Reshaping a nanobody against a Geomonas DUF4160 protein

The starting design is a nanobody that sits against the strands and neighbouring loops of its target, a DUF4160 domain-containing protein from Geomonas. Every structure and binding effect here comes from computation, not measurement.

Target: MPIISMFFGVIVYMFSHEEKGPSPPHVHAAYGDDYAIFSIQDGVLLEGKLPENKQILVQAWIEIHKEDLQADWCLAVSGQTPLPIKPLD

Starting nanobody: QVQLQESGGGLVQAGGSLRLSCKASGIISSIDAITWYRQAPGKERELVALIDTNGYTNTVDSVKGRFTISRDNVQNTVYLEMNNLKPEDTAVYYCNAHDPREMKSYWGQGTQVTVSS

A model of the two together, with the target as the first chain:
Amino acid sequence: MPIISMFFGVIVYMFSHEEKGPSPPHVHAAYGDDYAIFSIQDGVLLEGKLPENKQILVQAWIEIHKEDLQADWCLAVSGQTPLPIKPLD
Amino acid sequence: QVQLQESGGGLVQAGGSLRLSCKASGIISSIDAITWYRQAPGKERELVALIDTNGYTNTVDSVKGRFTISRDNVQNTVYLEMNNLKPEDTAVYYCNAHDPREMKSYWGQGTQVTVSS
């Protein structure tokens, strides 16, 4: 599973293929021992948690790069490797 | 069920070099990334560098150009090459294995790096 970005100690992942049932387009984020899943469409926290300040950063990053994230999601569901996306700076 | 062992720390003068090793053992098939963190006294643990299973690498800006992360898949070992070391690099360095599907990670015991001026 590729890492697609890293910023302010947060690591963002996207799974490149899924055999499970339907799910909204999403990314995984990790900060230390904290893990969370965010919707690409609206940035909503779907599962898990991050520290509040890190969650805000991930949600802002998702909004900024939504089109690139949607394109990466299309790659991932077709079994291809998502491309890295510019980190939040 | 992953076990990580760091090695290679020590005392070095500013401008010097060290190579840290992180050897992984156990059930590593679900691990997507190996990451180096460091923790200086009185500070929070901070991310330094990462390498994933596809060979993607990244380092934080404060060490970019000085630290390089690499992997030896035969020995299941990740290396952090640290060059042009500065006193502010002094910390305990930890490796971490991320398992994002299980939403958990595994930590090594840490190795001390001390950079004297």

Numbering runs sequentially along each chain, with no antibody scheme. The binder's CDR1 and CDR2 loops meet the target's N-terminal stretch around M1, I3 and M6, while CDR3 lies across target I11, Y13, F15 and Y35. From the framework, binder L47 touches target M6 and G9, and binder W107 hydrogen-bonds to target D33.

Each step makes a replacement in the parent sequence, meaning the best binder so far, and is compared with it.

1. Q: For N58→L in CDR2, which way does predicted binding move? A: Downward. Binder N58 rests against target M6. Leucine might seem a natural partner for methionine, but the variant has no reliable modelled placement, so contacts cannot explain the decline.

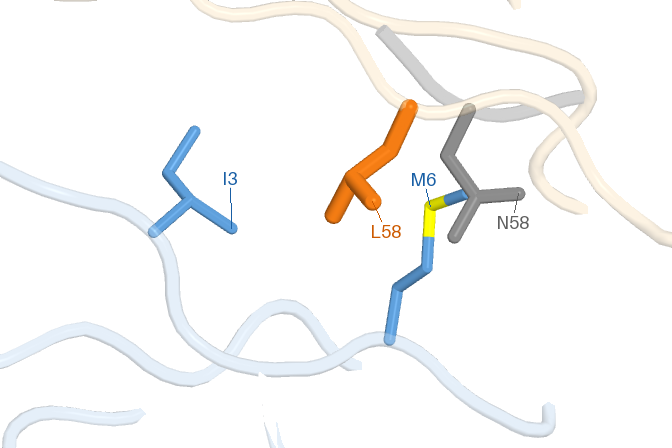
N58→L beside target I3 and M6, with the old side chain gray, the new one orange and target residues blue. These views use one predicted model apiece and draw its polar contacts as dashes; the text follows the consensus of the predictions, so the two can differ.

2. Q: Does M103→L in CDR3 make the binder stick better? A: No, predicted binding gets worse. Binder M103 leans on target Y35, and the variant's position on the target is uncertain. Leucine is also hydrophobic, but being shorter and branched, it may fit this surface less well.

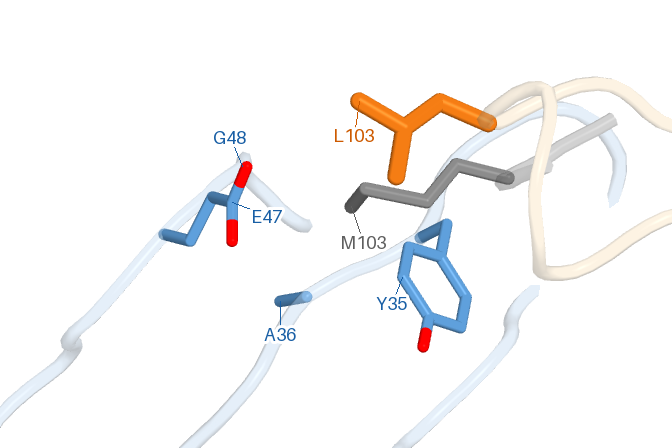
M103→L with target Y35, A36, E47 and G48.

3. Q: What impact does P100→D in CDR3 have? A: Predicted binding strength decreases. Binder P100 nestles among target M1, Y13 and Y35. The variant finds no dependable binding position, though a likely problem is the cost of stripping water from a charged group in such hydrophobic, aromatic surroundings.

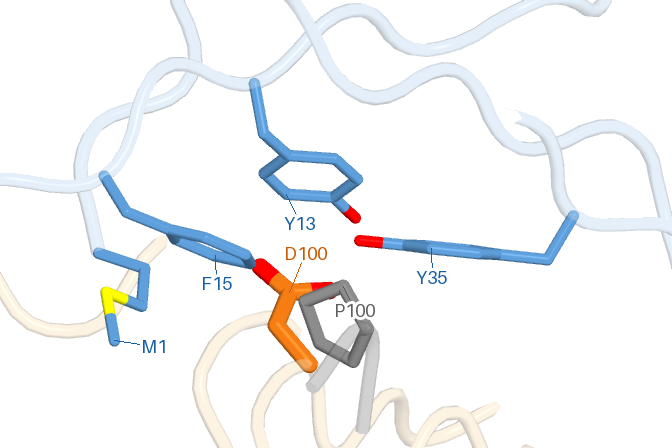
P100→D with target M1, Y13, F15 and Y35.

4. Q: Would D52→A in CDR2 bind weaker or stronger than the parent sequence? A: Probably neither; the predictions are roughly equal. Binder D52 touches target I3 and hydrogen-bonds to its backbone. Alanine has no polar side chain, so that bond may be dispensable, but the variant's placement is too uncertain to be sure. D52 stays.

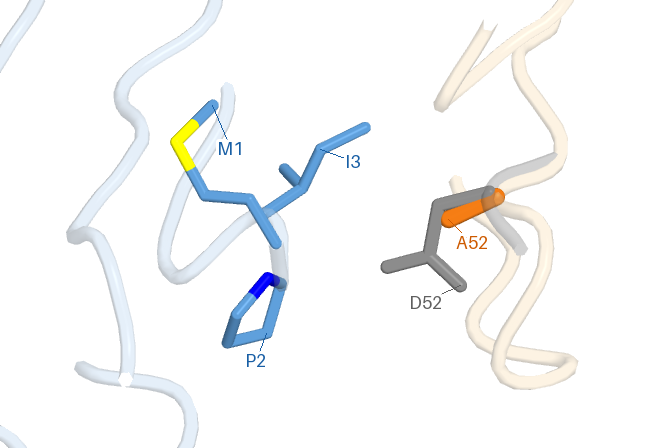
D52→A laid onto the earlier design's pose, with target M1, P2 and I3.

5. Q: Which direction does predicted binding take with M103→F? A: Upward. Methionine touches only target Y35, whereas phenylalanine also reaches target I37, E47 and G48. Elsewhere, binder L47 picks up target I11, and binder S105 gains a hydrogen bond to target Y35. Since leucine fares worse here, the broad, flat ring probably matters more than hydrophobicity alone. F103 is carried forward.

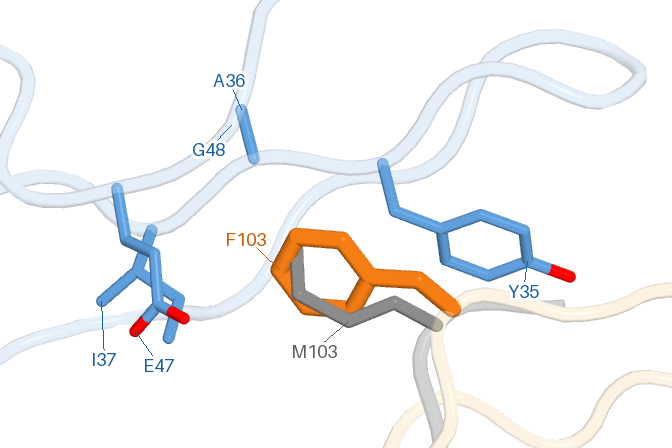
M103→F with target Y35, A36, I37, E47 and G48.

6. Q: With F103 in place, does N58→L help the binder hold on? A: No, it makes predicted binding worse. Leucine touches target M6 just as asparagine does, and gains no new partner. The contacts do not explain the loss, but it now appears in both backgrounds.

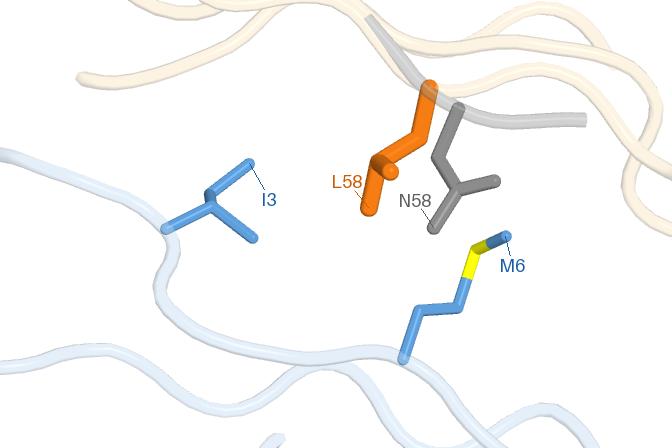
N58→L in the F103 background, with target I3 and M6.

7. Q: How does D52→I affect binding strength? A: It decreases sharply in the prediction. Binder D52's hydrogen bond to the target I3 backbone is unavailable to isoleucine, and the variant has no trustworthy placement. Alanine also lacks that bond yet came out about level in the starting design, so isoleucine's branched bulk may be the greater problem.

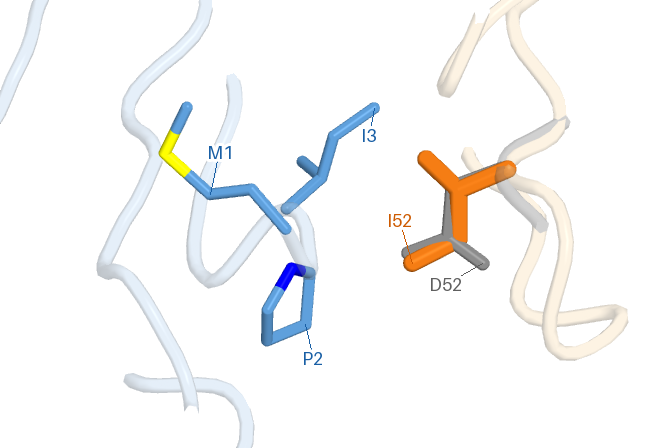
D52→I laid onto the earlier design's pose, with target M1, P2 and I3.

8. Q: Is K104→R in CDR3 expected to bind weaker or stronger? A: Most likely neither. Binder residue 104 hydrogen-bonds to target Y35 through its own backbone, both before and after. Exchanging one long, positive side chain for another leaves that bond intact, and K104 is kept.

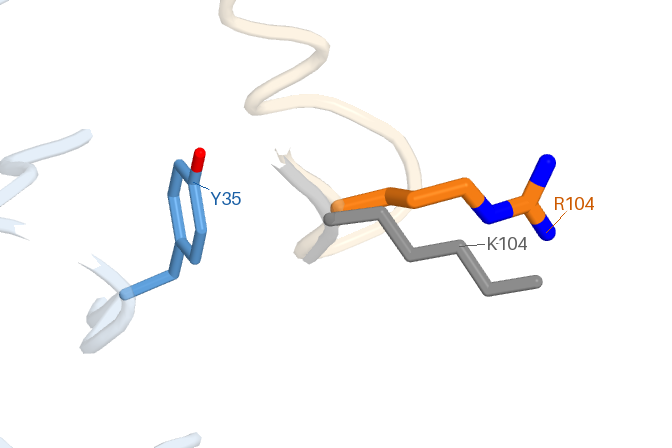
K104→R with target Y35.

9. Q: Where does Y56→I in CDR2 send predicted binding? A: Downward. Binder Y56 lies against target I3 and P84, while isoleucine keeps no lasting contact with the target. Binder T53 gains a hydrogen bond to the target M1 backbone, apparently too little to compensate. Aromatic rings sit well against proline, and isoleucine probably lacks the reach.

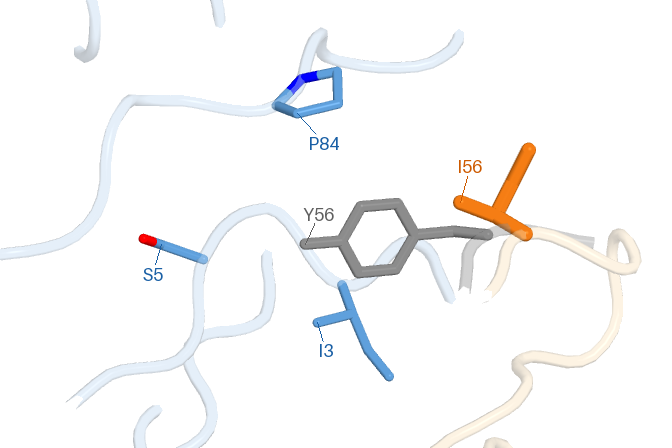
Y56→I with target I3, S5 and P84.

10. Q: Does S105→A in CDR3 improve the binder's grip? A: No, predicted binding becomes much worse. Binder S105 hydrogen-bonds to target D33 and Y35, and alanine is simply serine without the hydroxyl. The variant cannot be placed with confidence, but so large a loss from so small a change suggests those bonds are an anchor.

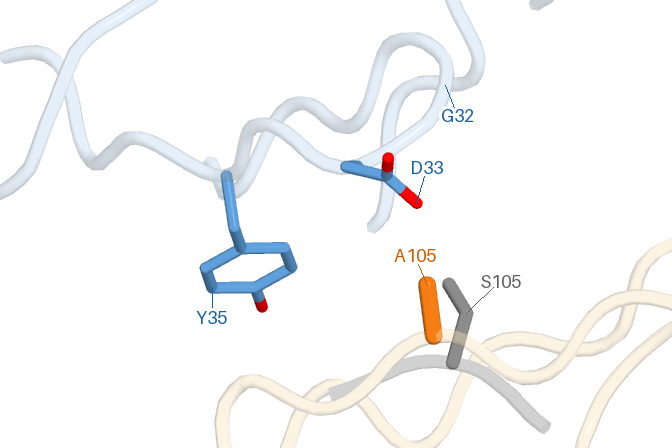
S105→A with target G32, D33 and Y35.

11. Q: What does S105→N do to binding strength? A: The predicted strength decreases. Asparagine keeps the hydrogen bonds to target D33 and Y35 and adds one to the target G32 backbone. However, binder H98 leaves target I11 for Y13, and binder W107 no longer lies snugly against target D33. The larger side chain may preserve the polar links at its neighbours' expense.

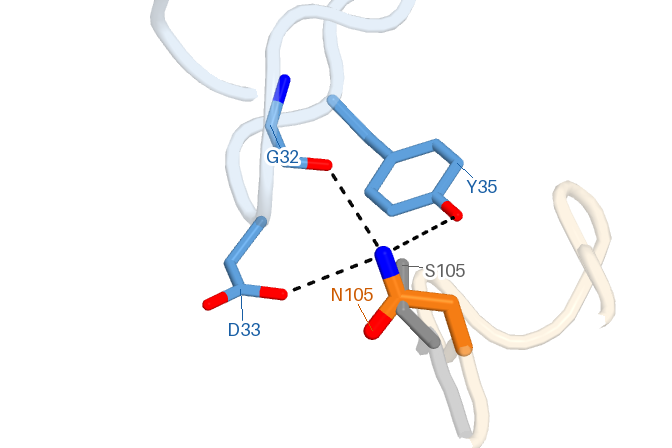
S105→N with target G32, D33 and Y35.

12. Q: Would P100→V be weaker or stronger than the parent sequence? A: Much stronger, by prediction. Proline here touches target Y13 and Y35; valine keeps both and adds target F15 and H28. Binder A33 now meets target Y13 and binder S105 bonds to the target G32 backbone, although binder H98 loses target I11. Unlike aspartate, valine offers a nonpolar shape that seems to fill this aromatic hollow. V100 is carried forward.

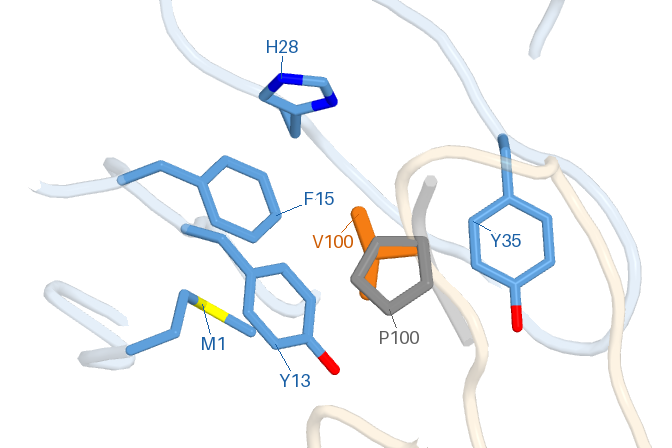
P100→V with target M1, Y13, F15, H28 and Y35.

13. Q: Which way does A33→S in CDR1 shift predicted binding? A: Upward. Binder A33 touches target Y13, and serine keeps that contact while adding a hydrogen bond to it. Binder H98 regains target I11, while binder F103 loses touch with target A36. A small hydroxyl probably suits this spot because it can pair with tyrosine without crowding it. S33 joins the parent sequence.

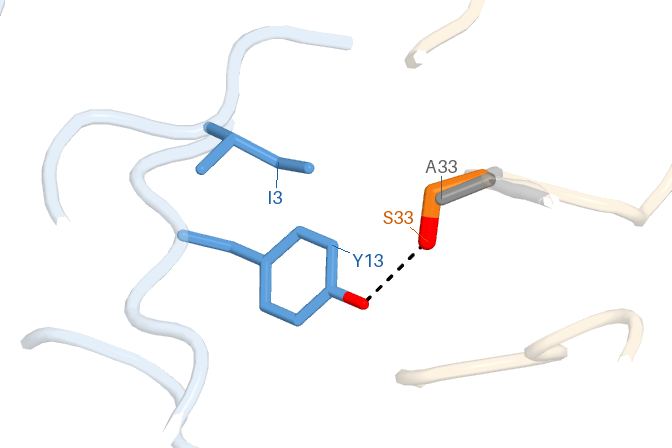
A33→S with target I3 and Y13.

14. Q: Does S105→L make the binder stick better? A: No, it is predicted to bind far worse. Serine hydrogen-bonds to target D33, Y35 and the G32 backbone; leucine merely presses against D33 and Y35. Binder H98 trades target I11 for a bond to Y13, and binder W107 loses its close fit with target D33. Nonpolar contact appears a poor substitute for serine's bonds.

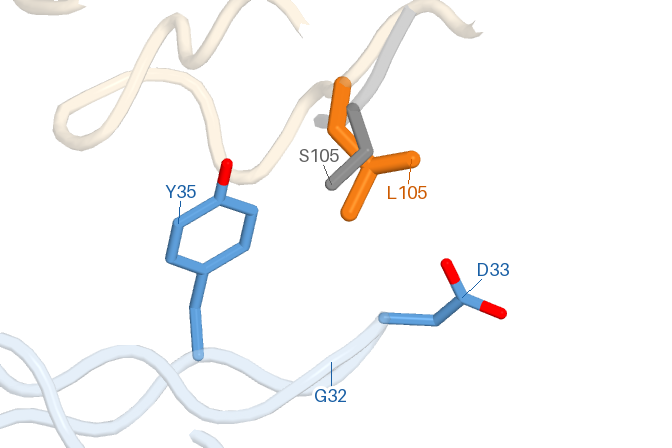
S105→L with target G32, D33 and Y35.

15. Q: What is the impact of N58→E? A: Predicted binding strength is essentially unaffected. Glutamate touches target M6, as asparagine does. Given leucine's results, this position may prefer a polar side chain, perhaps because it stays partly in water, though the contacts do not show why. N58 remains.

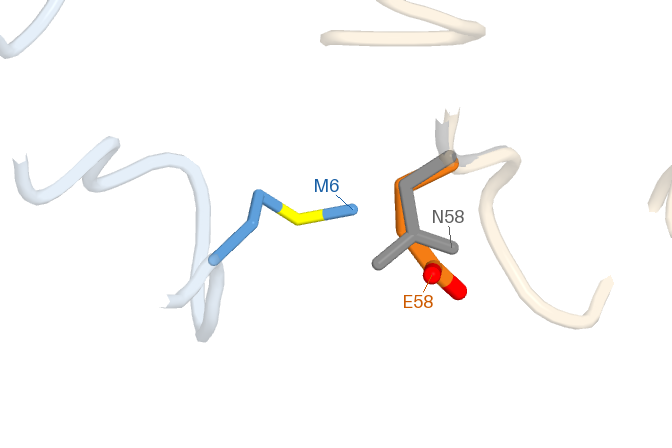
N58→E with target M6.

16. Q: Would D32→F in CDR1 bind weaker or stronger? A: Weaker, the prediction suggests. Binder D32 touches target M1 and F15; phenylalanine keeps F15 but exchanges M1 for P2. Binder S33 gains target I3, binder T35 gains target I11, and binder H98 moves from target I11 to A30. The ring may be unsettling its neighbours, though no single change clearly accounts for the loss.

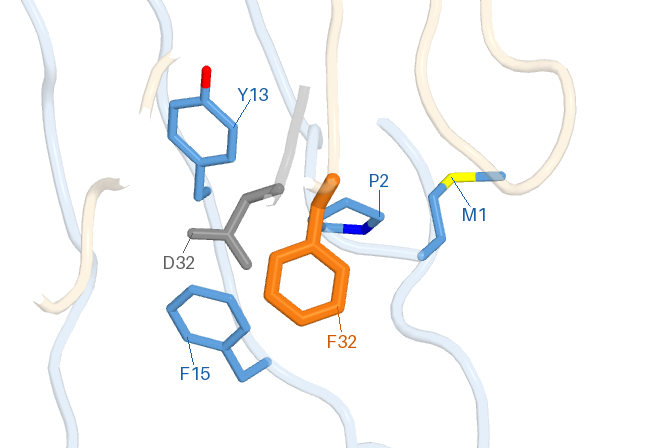
D32→F with target M1, P2, Y13 and F15.

17. Q: In which direction does S105→M move predicted binding? A: Steeply downward. Methionine touches target G32 and D33 but replaces none of serine's hydrogen bonds to them or to target Y35. Binder H98 also loses target I11. As with alanine and leucine, the likely cost is leaving these polar target groups without a partner.

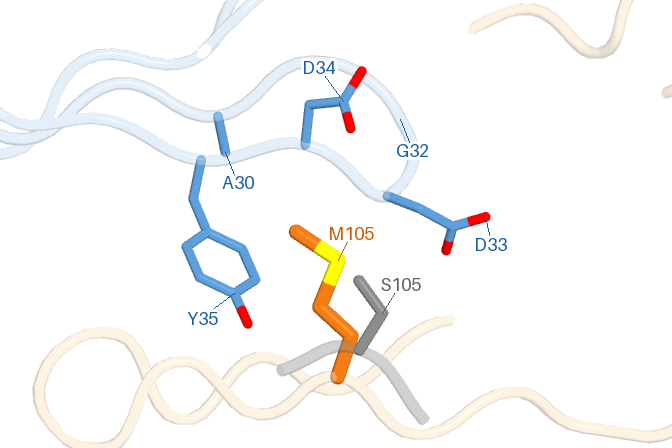
S105→M with target A30, G32, D33, D34 and Y35.

18. Q: Does L50→M in CDR2 tighten binding? A: No, predicted binding gets worse. Both binder side chains touch target I3, M6 and I11, so the contacts do not explain the difference. Methionine is more flexible and may pay more to settle into this hydrophobic patch. L50 stays.

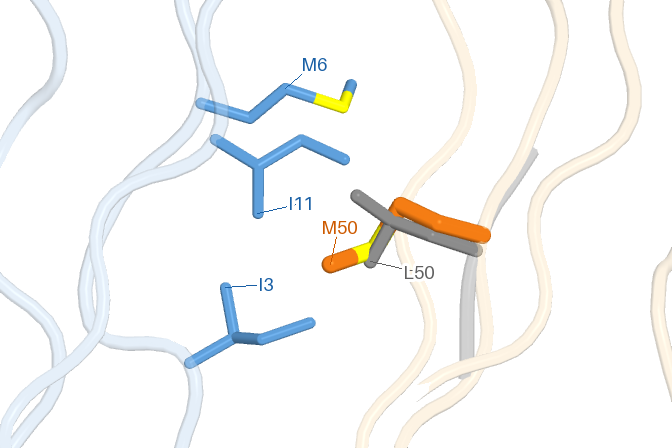
L50→M with target I3, M6 and I11.

The best design overall is A33→S/P100→V/M103→F. It is predicted to bind far better than the starting nanobody, and its interface is modelled with confidence.

Final nanobody: QVQLQESGGGLVQAGGSLRLSCKASGIISSIDSITWYRQAPGKERELVALIDTNGYTNTVDSVKGRFTISRDNVQNTVYLEMNNLKPEDTAVYYCNAHDVREFKSYWGQGTQVTVSS

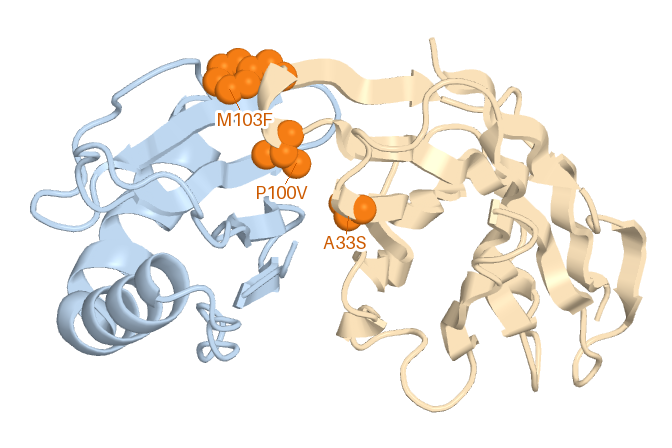
The final complex, with the target pale blue, the binder pale orange and side chains that differ from the start as orange spheres.

So what does this target want? The predictions favor a close nonpolar fit around its aromatic residues, supported by small hydrogen-bonding side chains. Valine at binder 100 fits among target Y13, F15, H28 and Y35, while phenylalanine at binder 103 spreads from target Y35 to I37, E47 and G48. Serine at binder 33 pairs with target Y13. Serine at binder 105 links target G32, D33 and Y35, and every replacement tried there fares worse.

In CDR2, the predictions favor keeping L50 on the target's I3, M6 and I11 patch, and the ring of Y56 against target I3 and P84. There is some latitude for asparagine or glutamate at binder 58, lysine or arginine at 104 and, less certainly, alanine at 52.

On the binder, they argue most strongly against nonpolar side chains at 105 and isoleucine at 52. They also disfavor aspartate at 100, leucine at 58 or 103, phenylalanine at 32, methionine at 50 and isoleucine at 56. In these models, hydrophobic replacements help where their shape reaches more of the target's surface, as at binder 100 and 103.